The surface this binder covers is a largely nonpolar patch of methionines and aromatic rings, bordered by charged helix residues and a loop with accessible backbone. It belongs to a protein annotated as RNA signal recognition particle 4.5S RNA.

Target sequence: MERYVDGFLLPIAKDKVSKYKEIAQKASQIWKDLGALEYYECIGDDLDIEEMVSFKKAANASEEETVIFSWIVYESKEERDRVNEKVMNDPRMKELMESGEPDIFDYRRMAYGGFKTLVNL

Starting binder, a 70-residue minibinder: SEALKALDSEFRGGGFFKRWGVFNDIKDKYSKLPDSPENRRAKKREIFKAWDDANRLLREVKEAVEEEEQ

All structures and binding effects here come from computation, and none is an experimental observation. Each variant mutates the binder and is compared with the reference, the best design up to that point.

What does F16I + D28K do, given that F16 lies against the target's W31 and M88, and D28 against its P102?

Result: The variant scores above the start and becomes the reference. I16 keeps both neighbors and adds target V87, while K28 forms a salt bridge with target D103. Better nonpolar fit or better charge pairing could be responsible.

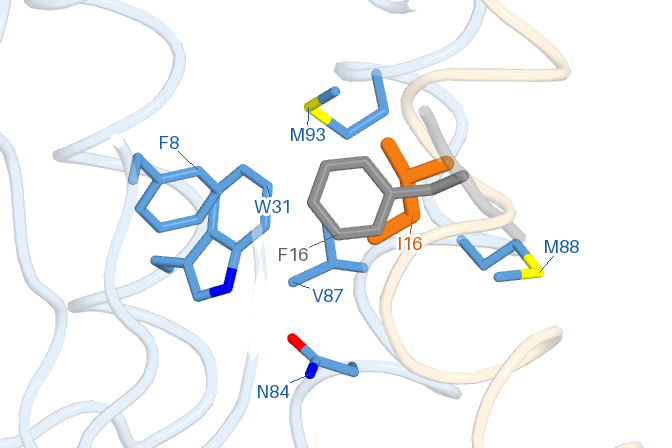
F16I, with the old side chain gray, the new one orange, and target residues including W31, V87 and M88 blue. Only one of the repeated predictions is pictured each time, with dashes for its possible hydrogen bonds; a bond that most other predictions lack is treated as absent in the text.

Binder R19 touches target M88 and M97 and hydrogen-bonds to the M88 backbone. How does R19L fare?

Result: Predicted affinity is much higher, and R19L is carried forward. L19 contacts only target M97, but binder I16 now reaches target M93 and M97, and binder F23 reaches target K94. A compact nonpolar residue probably suits these methionines better than a charged one, even at the cost of a hydrogen bond.

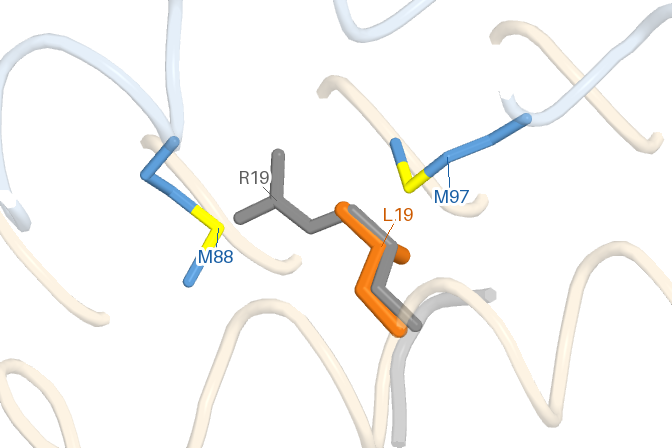
R19L beside target M88 and M97.

What about K18M + N24Y, where K18 rests on target Y107, and N24 touches target P102 and hydrogen-bonds to its backbone?

Result: This is a far poorer predicted binder, so the reference stays. M18 has no stable partner. Y24 remains against P102 but trades the backbone bond for one to target D103, and binder K27 loses its bond to target G100. Disturbed loop bonding is a plausible cause, though neither mutation is isolated.

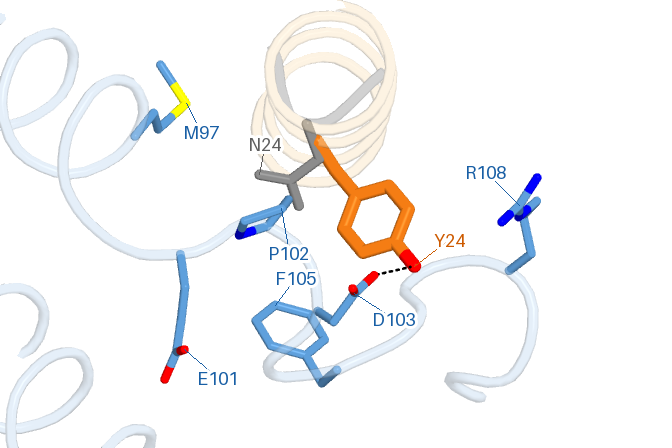
N24Y near target P102, D103 and F105.

Binder F17 sits among target F8, W31, M110 and Y112. What happens with F17L?

Result: The variant scores about level with the reference, which keeps F17. Leucine loses W31 but holds the other contacts, suggesting that this nonpolar site does not require a ring.

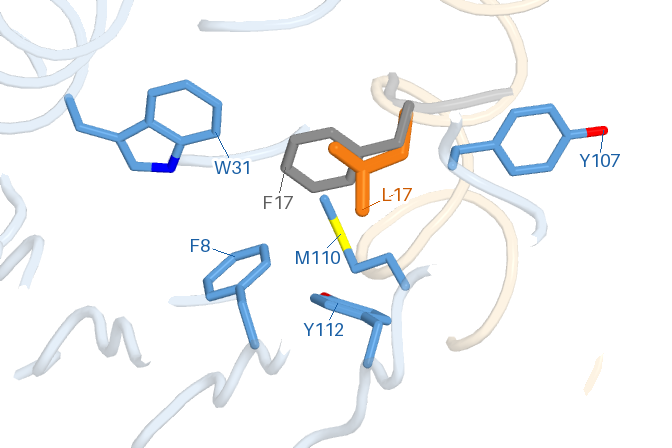
F17L among target F8, W31, M110 and Y112.

Binder D25 forms a salt bridge with target R108, while K27 lies on target P102 and hydrogen-bonds to the backbone of M97, S99 and G100. Where does D25Y + K27L land?

Result: It scores far below the reference and is dropped. Y25 finds no lasting contact, and L27 lies along target G100, E101 and P102 without hydrogen bonds. Binder I16 and L19 also lose target M97. New bonds from binder N24 to target D103 apparently cannot replace the lost interactions, though either mutation could carry the penalty.

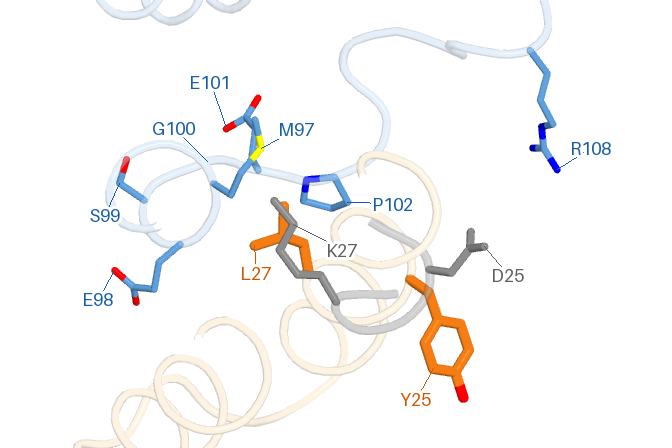
K27L and D25Y with the target's M97 to P102 stretch and R108.

How does K18I + I47V compare, when K18 contacts target Y107 and I47, on the binder's second helix, contacts target E98?

Result: Predicted affinity is essentially unchanged, and neither mutation is kept. Both new residues retain the old partners, so these contacts seem to need neither lysine's charge nor isoleucine's extra carbon.

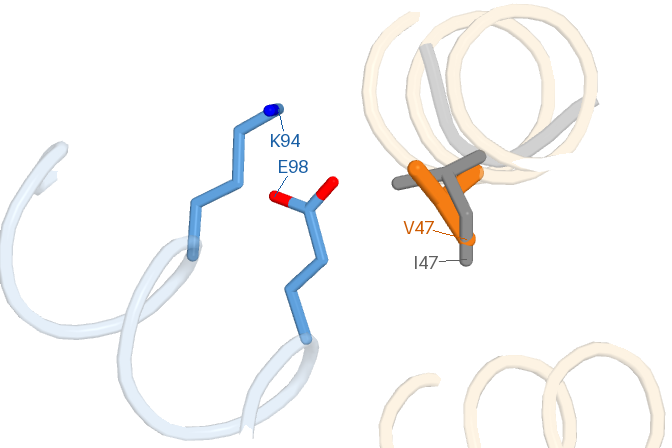
I47V near target K94 and E98.

Binder R12 touches target D81 and makes a backbone hydrogen bond with N84, while K27 bonds to the target backbone at M97, S99 and G100. What follows from R12L + K27Y?

Result: Predicted affinity is much lower, and the reference stands. L12 preserves the old contacts and adds target E85. Y27 gives up lysine's network, instead touching target E98 and bonding to its backbone. Position 27 is the likelier cause, since a hydroxyl cannot donate to several carbonyls at once as lysine can.

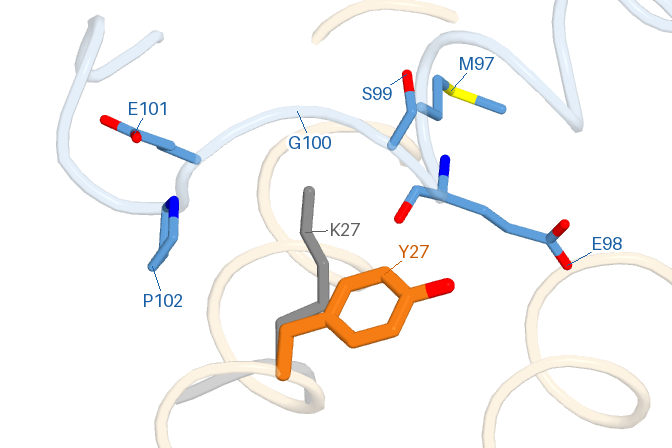
K27Y beside target M97, E98, S99 and G100.

In the reference, K28 rests on target P102, and K62 lies against target E85 in a salt bridge. Does K28R + K62R change anything?

Result: The two designs score about alike, so the lysines remain. R28 pairs with target D103, R62 keeps the E85 bridge, and binder R12 gains one with target D81. Such bridges may add little where water competes for the charges.

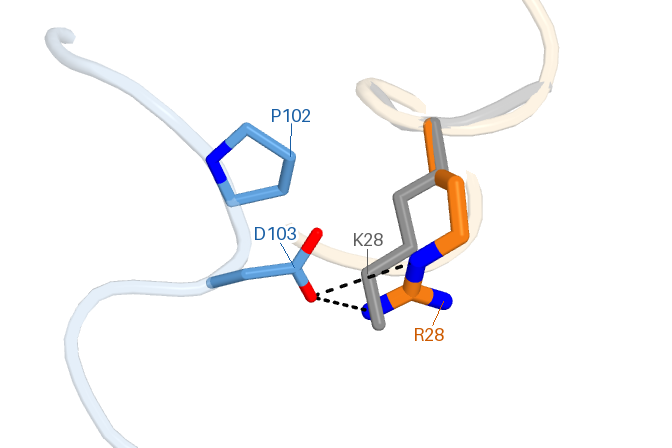
K28R with target P102 and D103.

And R12H alone, replacing the arginine that meets target D81 and N84?

Result: It is a comparable predicted binder and is not adopted. H12 makes backbone hydrogen bonds with target R80 and N84 and touches D81 and E85. Bonds made through the backbone may explain why the side chain matters little.

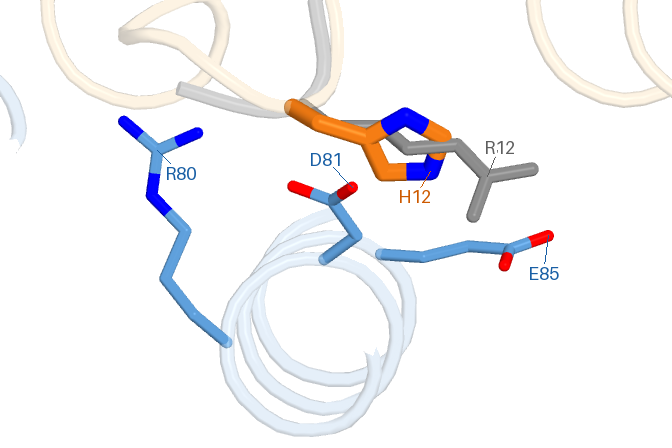
R12H near target R80, D81 and E85.

The ring of binder F23 spans target K94, M97 and E98. What does F23K bring?

Result: The variant scores far below the reference, and F23 stays. K23 touches only M97, and binder I16, N24 and L58 lose target M97, P102 and M88 respectively. Although the second helix gains contacts with target K94 and E98, a flexible, charged chain seems unable to replace the ring's broad packing.

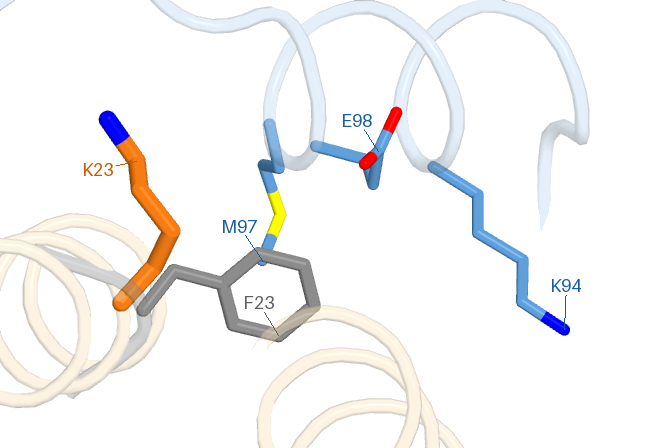
F23K facing target K94, M97 and E98.

What if F17Y + I47A alters both the ring beside target F8, W31, M110 and Y112 and the residue touching target E98?

Result: Predicted affinity holds roughly steady, and the reference is unchanged. Y17 keeps those neighbors and adds target F105, while A47 only grazes E98. Both positions appear tolerant, although opposing effects could cancel.

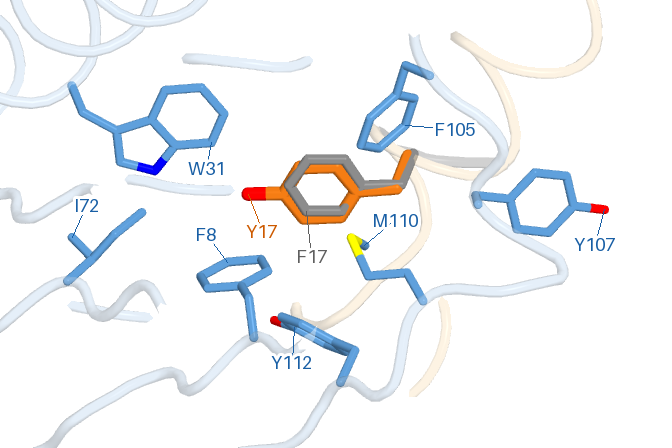
F17Y among target F8, W31, F105, M110 and Y112.

Binder N24 bonds to the backbone of target P102, and D25 pairs with target R108. How does N24Y + D25H perform?

Result: The variant is a poorer predicted binder and is set aside. Y24 lies against target P102 and Y107, and H25 hydrogen-bonds to Y107, but the backbone bond and salt bridge are gone. Either loss could matter, as could binder F17 leaving target W31 and binder K18 leaving Y107.

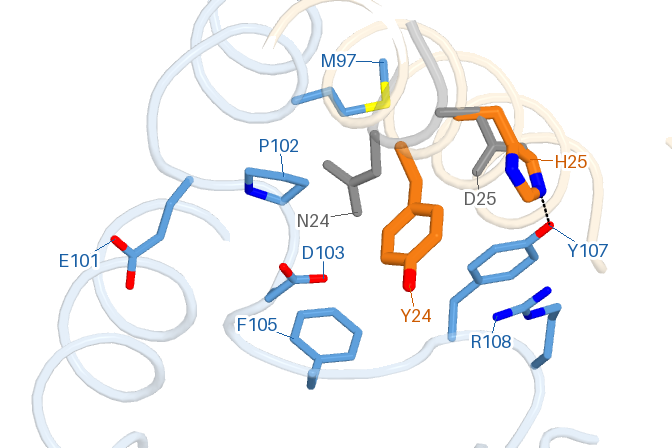
N24Y and D25H near target P102, Y107 and R108.

Binder G21 has no side chain and just brushes target Y107. What comes of G21W?

Result: It scores on a par with the reference, so glycine is retained. Tryptophan settles against target Y107 and R108. There is evidently room, but the contacts do not explain why the added packing brings no benefit.

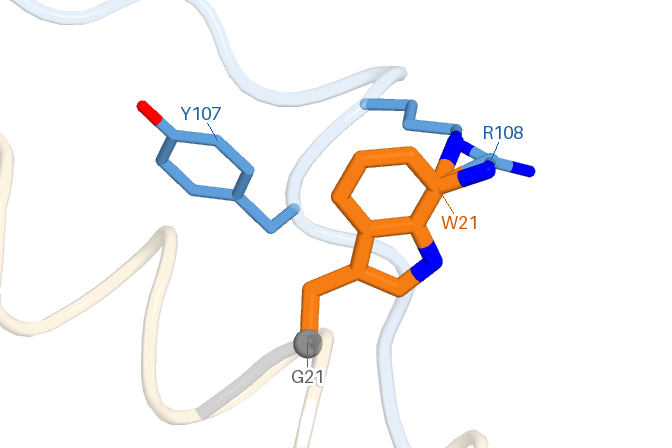
G21W beside target Y107 and R108.

Binder D8 has no regular target partner, and F48 only skims target K94. What is the effect of D8L + F48D?

Result: Predicted affinity is higher, making this the new reference. L8 makes glancing contact with target E85. D48 forms a salt bridge with K94, despite the like charge of target E98 nearby, and binder W51 gains target M88. The bridge may help, but so may leucine's preference for helices, and the pair does not separate them.

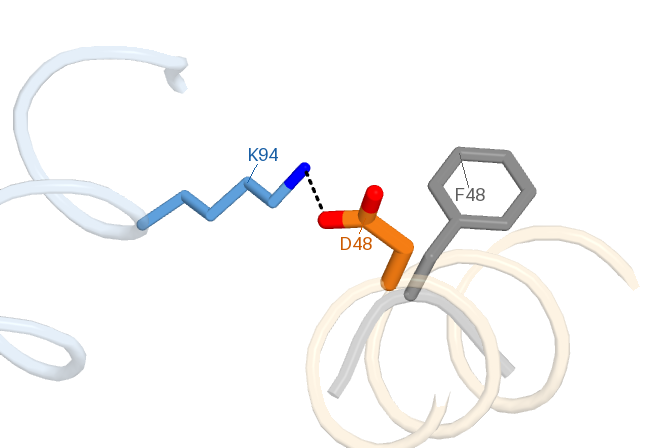
F48D next to target K94.

Binder F17 occupies the site around target F8 and W31, and W51 covers target M88, N89, D90, K94 and M97. How does F17I + W51E turn out?

Result: It is a much poorer predicted binder and is not kept. I17 exchanges target W31 for Y107. E51 meets only K94, with a salt bridge, and binder F11 and F23 lose target M88 and K94 respectively. Since position 17 accepts leucine, losing tryptophan's broad surface is the likelier cause, though isoleucine may contribute.

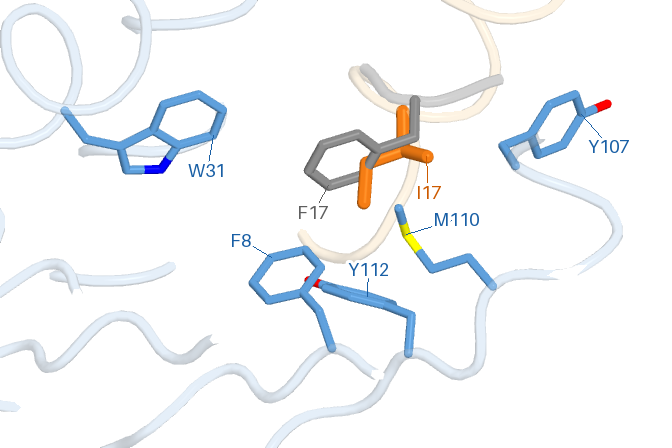
F17I among target F8, W31, Y107, M110 and Y112.

With F11 against target M88 and L19 against target M97, what does F11I + L19M do?

Result: The variant scores about the same, leaving the reference in place. I11 scarcely reaches M88, while M19 touches both methionines, perhaps making up the difference.

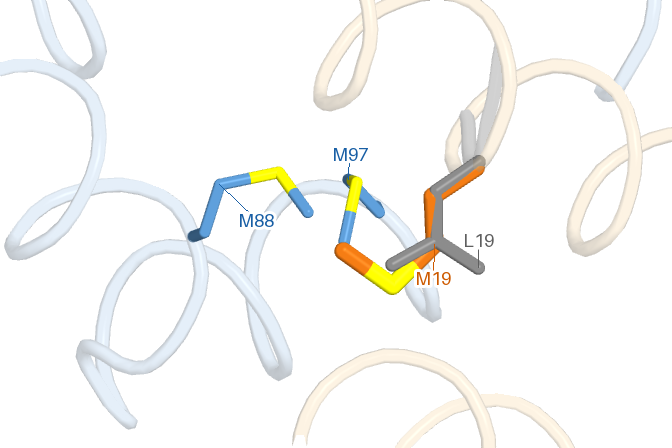
L19M beside target M88 and M97.

The best design overall carries D8L + F16I + R19L + D28K + F48D. It scores far above the start, and its interface is predicted with confidence.

Final binder: SEALKALLSEFRGGGIFKLWGVFNDIKKKYSKLPDSPENRRAKKREIDKAWDDANRLLREVKEAVEEEEQ

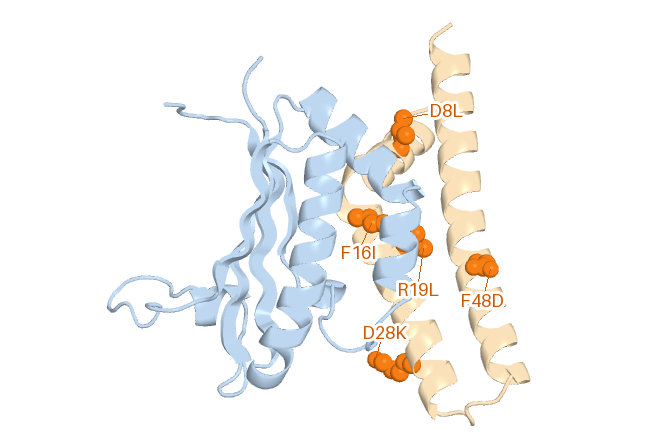
The whole final complex, with the target pale blue, the binder pale orange, and side chains that differ from the start as orange spheres.

What, then, does this target want? The predictions favor nonpolar cover over its M88, M93 and M97, supplied by binder I16, L19, F23 and W51. Binder W20, never varied here, joins them and also reaches target I23, L96 and F105. Leucine in place of arginine at 19 is the clearest single gain. Binder position 17 accepts phenylalanine or leucine, and apparently tyrosine, against target F8, M110 and Y112.

Around that core, the predictions favor polar partners: binder K27 and N24 bonding to the target backbone between M97 and P102, and binder D25 facing target R108. A positive residue at binder 28 and aspartate at 48, near target D103 and K94 respectively, also fit. All these polar preferences are inferred from paired mutations. Binder positions 12, 21 and 47 allow some latitude.

The changes to avoid, by these predictions, are charged residues at binder 19, 23 and probably 51, and nonpolar or aromatic replacements for the hydrogen-bonding residues at 24 and 27.